A tryptophan sits on a strand just past a proline-rich loop, marking the site on a bacterial DUF1579 family protein where a 74-residue minibinder is modelled to dock.

Target: MIALSAITSLVGTWRGENQLWLAPGEPVRKSETTAEIEIVAHAQFTEMRYQWADEGHPQEGRIILGQSGDDVKAVWFDTWHMANQFMLCDGRVDGGAASVRGAYAAPPGPDWGWRVAFEPRGADAFRFTMYNITPDGQEFLAVEVLYSRTG

Starting binder: MKLTEKEIRKKVAYEFYKAYDGDPFKKLAEADTDEEARKALRKIASGDPESYTANVLFALGYYLEQARKENEKQ

The two are predicted to dock like this:
């Protein structure tokens, strides 16, 4: 049948509150967020487009996911997190959930990891998260949105 | 010899300045007030398409915390 990305169950429109932590123990930064998830490119990919804000300044991002078996490849950008650069991510699906990982340069040290995850919470909600990953593999929650379906 | 929070910030931010061709890291290291530091952080968050993205702020935050922990052990 169809070998689409696991997040195809999330097709629709969404609203939530973006929560961002620059480091463990730092104050949360909050903004309103909306998202749209669509099947694109002849039903071969799924794309999420979202909007949020950094200190009131509008920001947006997009992630496009493709799937081969349980393996996922994704391309992500975000006007704040990545500026004009793409992050190429690889990961897996598990049931309706998906998790992909890429990296970003952080001299003076090695590259750091960055993980993006989608966790459905029934038909009308999902958790959208991002994790900062130290060069030695420790993960810290950096972004969390609990999205509710608006359409 | 424990460092102040400002001295820790200066030390860590200079390491980033040395690694990047980016004036905002130097301004962060040399900030005298919290408002100056915040302004420098906002400039870092704007990124530099030929050098770094705002995601480096997550690594900066981690290195600051590590430096604080090391300082408390002194």
């Amino acid at each position: 049948m169809i070998a689409l990305s696991a997040i195809t169950s999330l097709v629709g429109t969404w609203r939530g509150e973006n929560q961002l932590w620059l480091a463990p123990g730092e104050p949360v930064r909050k903004s309103e967020t909306t998202a749209e998830i669509e099947i694109v490119a002849h039903a071969q990919f799924t794309e999420m487009r979202y909007q949020w804000a950094d200190e009131g300044h509008p920001q947006e991002g997009r992630i496009i996911l493709g799937q081969s078996g349980d393996d996922v490849k994704a391309v992500w950008f975000d006007t704040w997190h990545m500026a004009n650069q793409f992050m190429l991510c690889d990961g897996r699906v598990d049931g309706g959930a998906a998790s992909v990982r890429g990296a970003y340069a952080a001299p003076p040290g090695p590259d750091w990891g960055w993980r993006v995850a989608f966790e459905p919470r029934g038909a009308d909600a999902f958790r959208f998260t991002m994790y900062n990953i130290t060069p030695d593999g420790q993960e810290f929650l950096a972004v969390e949105v609990l999205y509710s379906r608006t359409g | 010899m424990k460092l102040t929070e400002k001295e820790i910030r200066k030390k860590v931010a200079y390491e980033f300045y040395k690694a990047y061709d980016g004036d905002p890291f130097k301004k962060l290291a040399e900030a005298d007030t919290d408002e100056e530091a915040r302004k420098a952080l906002r400039k870092i968050a704007s990124g530099d398409p030929e050098s770094y993205t705002a995601n480096v702020l997550f690594a900066l935050g981690y290195y600051l915390e590590q430096a604080r922990k090391e300082n408390e052990k002194q």

The structures and binding effects here are plausible, but all are computed rather than measured. Each variant is compared with the parent sequence, the best design so far. Mutated residues always belong to the binder, and the residues they touch to the target.

What happens with Y20T and N55P? In helix 1, Y20 hydrogen-bonds to the target's P107 backbone, while loop residue N55 bonds to H81. The pair is predicted to impair binding, and no reliable pose emerges. Proline cannot donate hydrogen bonds and threonine lacks tyrosine's reach, so either could contribute.

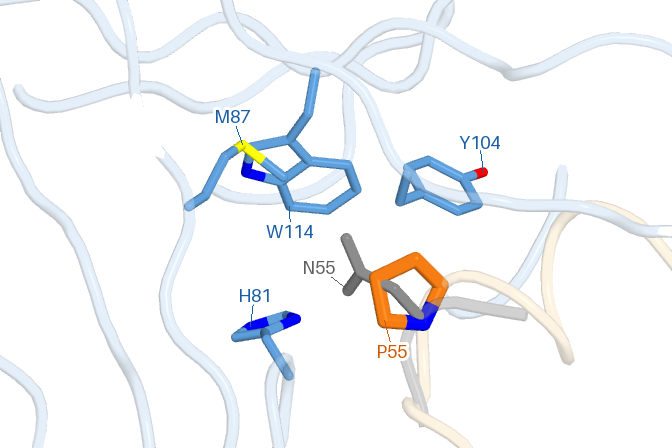
N55P beside target H81, Y104 and W114, with the old side chain gray, the new one orange and target residues blue. Throughout, dashed lines are the polar contacts of just the one model drawn; the text follows the consensus of the predictions, so the two can differ.

What about A54I and F58I? Loop residue A54 touches the target's W80, and F58 in helix 4 nestles among L22, W80, H81 and W114. This variant is expected to be a much weaker binder, with no convincing placement. Branched isoleucine may substitute poorly for a flat ring.

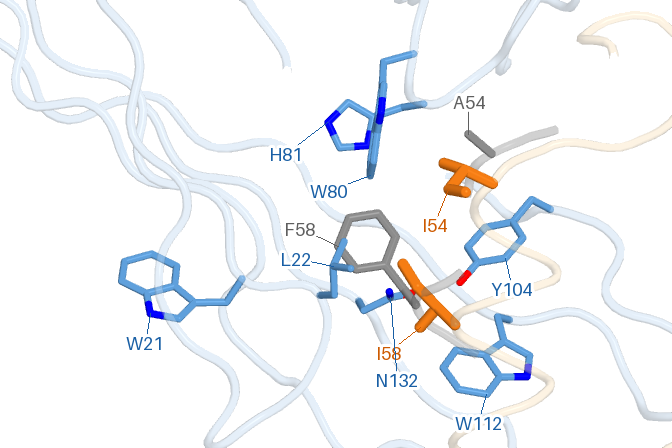
F58I and A54I near target L22, W80 and H81.

How do N55W and G61Y fare? Besides bonding to H81, N55 contacts the target's Y104 and W114, while G61 in helix 4 only grazes A23. Together they are predicted to improve binding, and both enter the parent sequence. The binder shifts: W55 hydrogen-bonds to H81 and occupies the largely hydrophobic patch that held F58, which moves to the target's P24, W112 and F140. Y61 lies against A23 and hydrogen-bonds to E26. Either new ring could help by burying more surface.

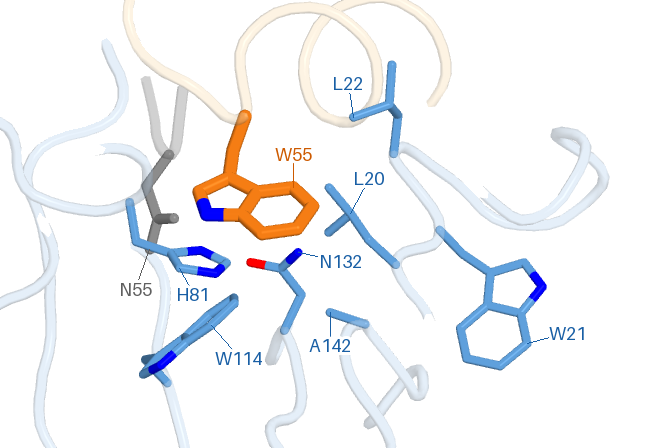
N55W among target L20, W21, L22, H81 and W114.

What do Y52N and W55L do? Loop residue Y52 has no lasting partner, whereas W55 lies among the target's W80, H81 and Y104. Binding is predicted to be severely impaired, and the pose is uncertain. Losing the large ring seems the likelier cause, though Y52 might support the loop's shape.

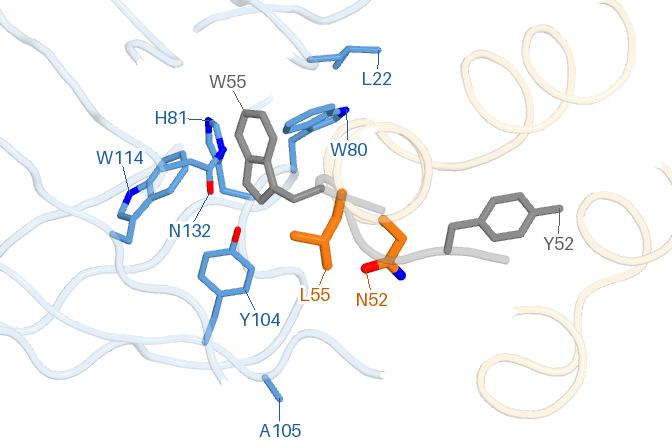
W55L and Y52N overlaid on the earlier pose, near target W80, H81 and Y104.

And F58Y with Y62L? Both original rings project from helix 4 onto the target's W112 and T134. A much weaker binder is expected, without a dependable docking position. The added hydroxyl may be hard to bury, or leucine may cover W112 poorly.

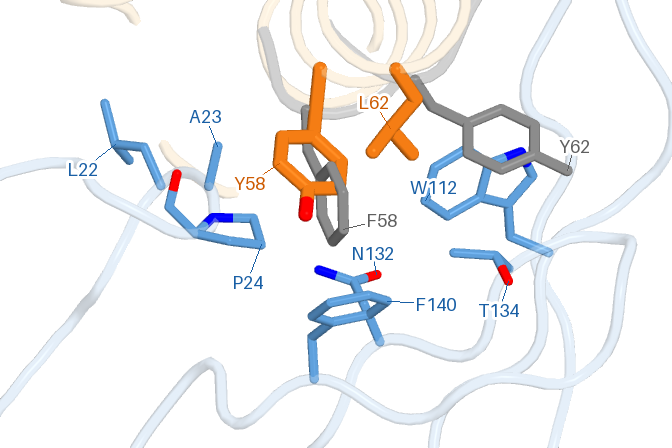
F58Y and Y62L overlaid on the earlier pose, near target W112, T134 and F140.

What if the same two rings on W112 become charges, through F58K and Y62E? This is predicted to impair binding greatly, again leaving the placement unresolved. Stripping water from charged groups is probably costly on this mostly nonpolar surface.

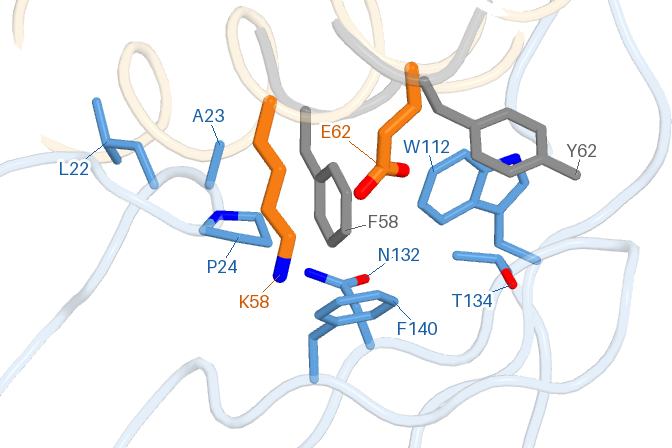
F58K and Y62E overlaid on the earlier pose, near target P24, W112 and F140.

Where do S46L and Y62H lead? Loop residue S46 brushes the target's R29, and Y62 spans W112, T134, P135 and D136. The variant is expected to be a weaker binder. L46 finds no steady partner and H62 keeps only W112 and T134, suggesting that tyrosine's reach is useful.

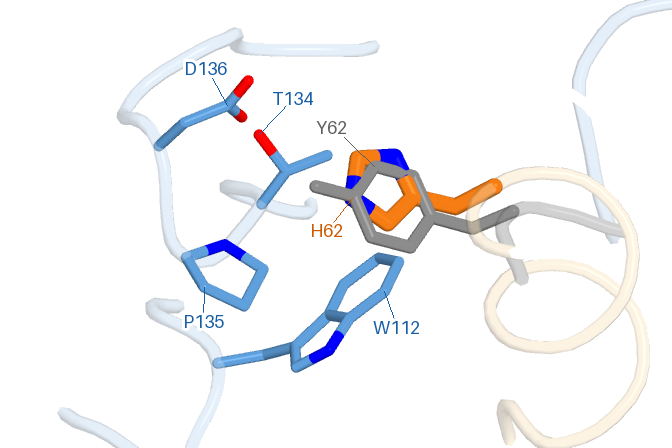
Y62H beside target W112, T134, P135 and D136.

What follows from A45W and Y61N? The backbone of A45, in helix 3, hydrogen-bonds to the target's R29, while Y61 engages A23 and E26. These mutations are predicted to impair binding. W45 rests on L22 instead, and N61 has no stable contact. The new packing apparently cannot repay what is lost.

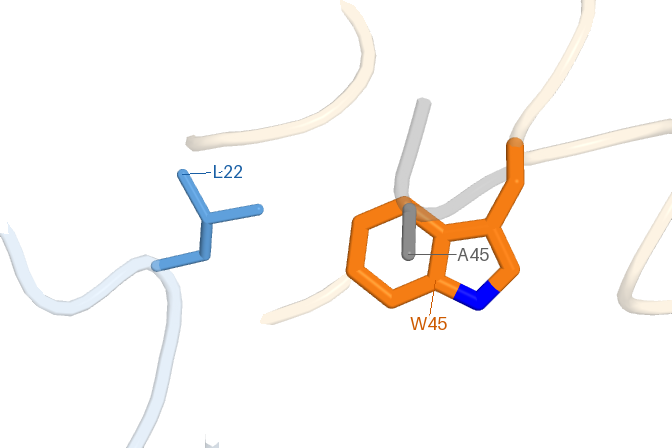
A45W beside target L22.

How about W55P and L57S? W55 occupies the target's aromatic patch, and L57 in helix 4 touches L22 and E26. The expected result is a far weaker binder. In a shifted pose, P55 reaches only H81 and Y104, S57 makes glancing contacts, and the binder's F58 leaves W112. Shrinking both side chains probably removes too much packing.

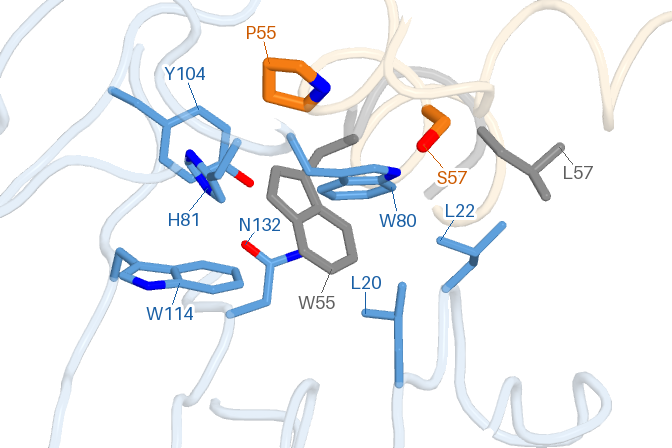
W55P and L57S near target L22, W80, H81 and Y104.

What is the effect of K18E and A54S? K18 in helix 1 has no regular target contact, while A54 touches W80 and H81. Predicted binding is essentially unchanged, so the parent sequence stays. E18 remains unengaged, and S54 drops H81 but hydrogen-bonds to the W80 backbone, perhaps an even trade.

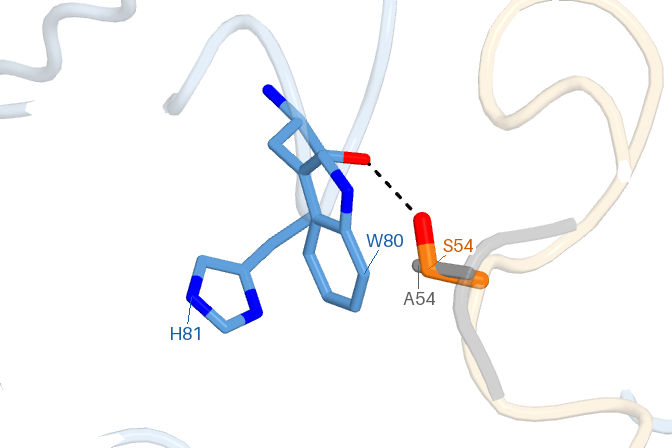
A54S beside target W80 and H81.

What comes of R42E and A59P? R42 in helix 3 has no steady partner in this pose, and A59 in helix 4 touches the target's W112. The pair is predicted to improve binding greatly, and both mutations join the parent sequence. P59 still meets W112 and E42 stays unengaged, so local contacts do not explain the gain. Elsewhere, the binder's G47 backbone bonds to target E55, and its D48 and P49 meet target H57, while W55 now lies against W80, H81, M82 and Y104. Proline may stiffen the start of the helix, or the charge reversal may reposition the loop.

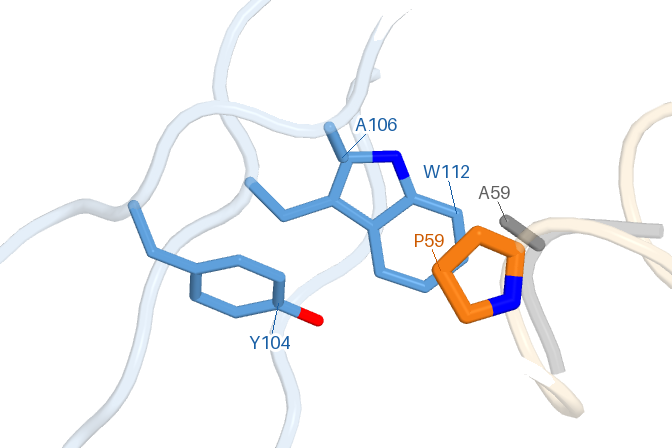
A59P near target Y104, A106 and W112.

How do E15L and L57Q compare? E15 in helix 1 touches the target's P108, and L57 lies against L22 and E26. This variant is expected to be a weaker binder. L15 retains P108, but Q57 keeps only L22, and the binder's Y61 loses A23. Polar glutamine may suit that surface less well.

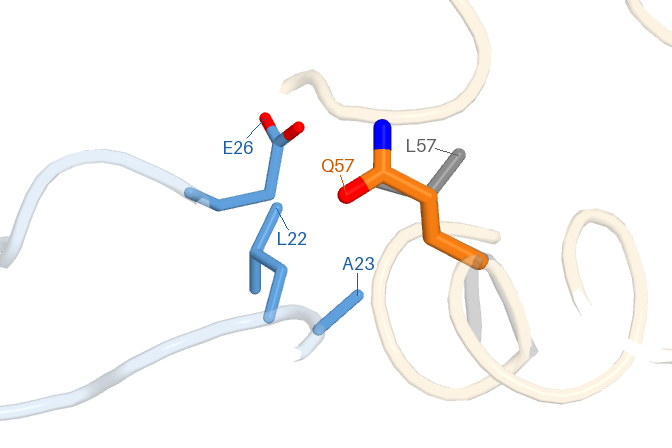
L57Q beside target L22, A23 and E26.

What about E15I with W55F? E15 contacts the target's P108, and W55 the patch around H81. Binding is predicted to be sharply impaired. I15 keeps P108 and F55 finds plenty of neighbours, including W76, M87 and W114, but the binder moves and loses its bonds to target R29 and E55. Tryptophan may help hold a pose that reaches them.

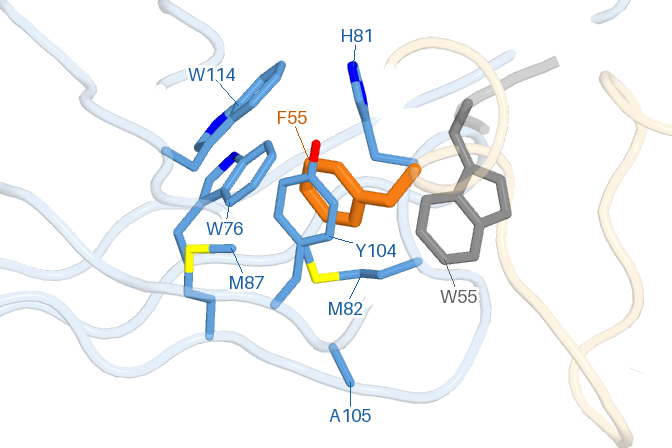
W55F among target W76, H81, M87 and W114.

What do A45H and P59S bring? A45 bonds through its backbone to the target's R29, and P59 rests on W112. A much weaker binder is expected. H45 contacts L22 instead, S59 only skims W112, and the contacts with target E55 and H57 vanish. Bulk at 45 or flexibility at 59 could unsettle the intervening loop.

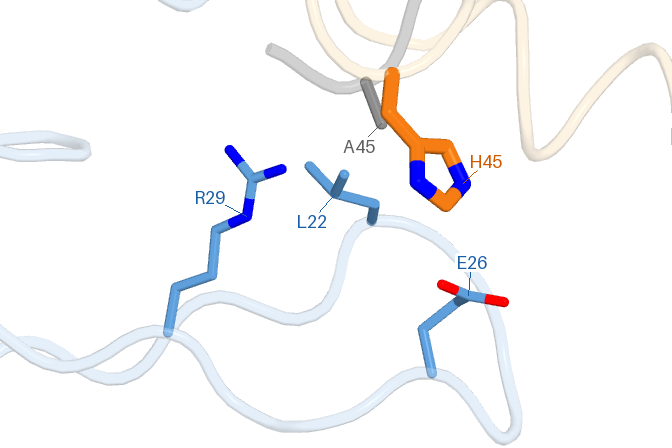
A45H near target L22, E26 and R29.

And Y20P with A45P? The original residues hydrogen-bond to the target's P107 and R29, respectively. These mutations are predicted to impair binding severely. Neither proline holds a contact, the pose shifts, and helix 1 loses packing against P107 and P108. Proline may distort the helices at these positions.

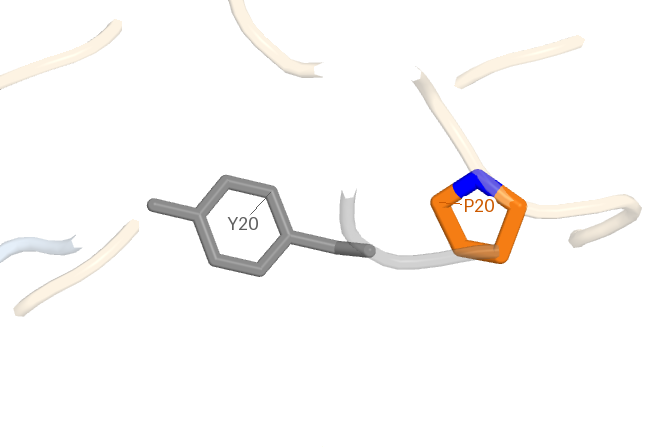
Y20P with the old binder overlaid on the new pose and no target residue close enough to draw.

What happens with L57W and F58V? L57 touches the target's L22 and E26, while F58 reaches from A23 and P24 across to W112 and F140. The variant is expected to be a far weaker binder. W57 keeps the same partners, but V58 touches only L22 and W112, pointing to the missing ring as the likelier cause.

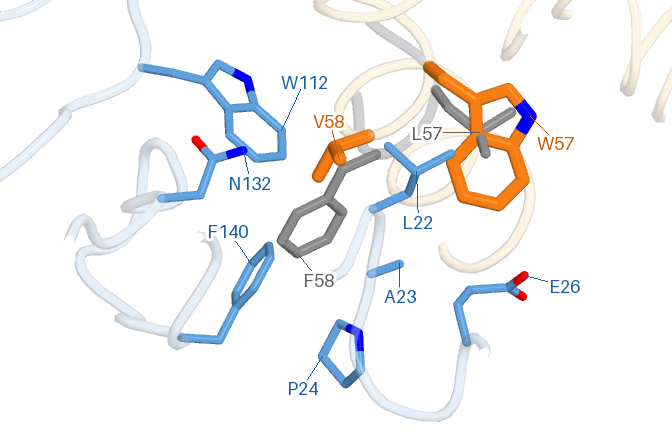
F58V and L57W near target L22, E26, W112 and F140.

How does Y20T combine with W55P? Y20 bonds to the target's P107 backbone, and W55 contacts W80, H81, M82 and Y104. The pair is predicted to impair binding. T20 scarcely reaches P107, and P55 retains only W80 and H81, so lost packing probably contributes. The penalty is milder than for the variant containing W55F, so side-chain size alone does not explain the results.

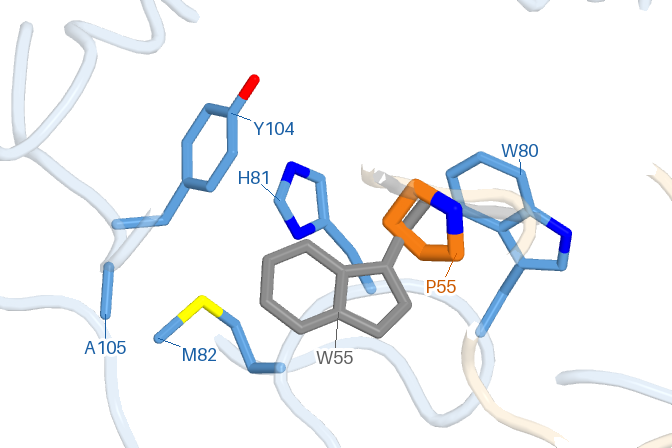
W55P beside target W80, H81, M82 and Y104.

The best design overall carries R42E, N55W, A59P and G61Y. Its interface is confidently modelled, and it is expected to be a much stronger binder than the start.

Final binder: MKLTEKEIRKKVAYEFYKAYDGDPFKKLAEADTDEEARKALEKIASGDPESYTAWVLFPLYYYLEQARKENEKQ

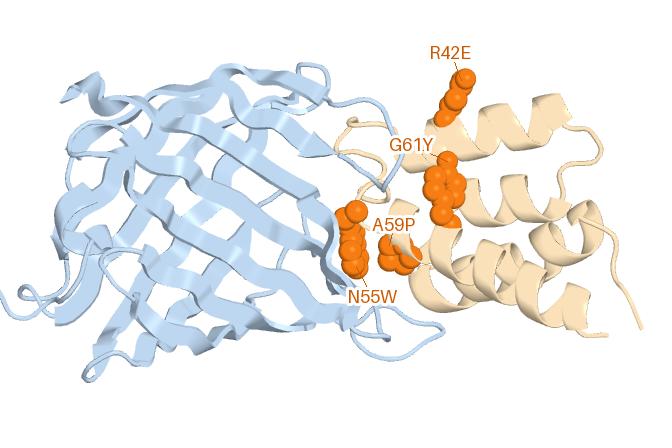
The final complex, with the target pale blue, the binder pale orange and the mutated side chains as orange spheres.

The predictions favor a binder with an aromatic centre: tryptophan at 55 against the target's W80, H81 and Y104, phenylalanine at 58 among P24, W112 and F140, and tyrosine at 62 on W112. Around it, they favor leucine at 57 on L22, proline at 59 on W112, and tyrosine at 61 beside A23 and E26. At the edges, tyrosine at 20 reaches the target's P107, while alanine at 45 and the following loop meet R29, E55 and H57.

They disfavor smaller or more polar replacements for the central rings, polar residues at 57, bulk at 45, and proline at 20 or 45. Because every variant pairs two mutations, each single-position preference remains an inference.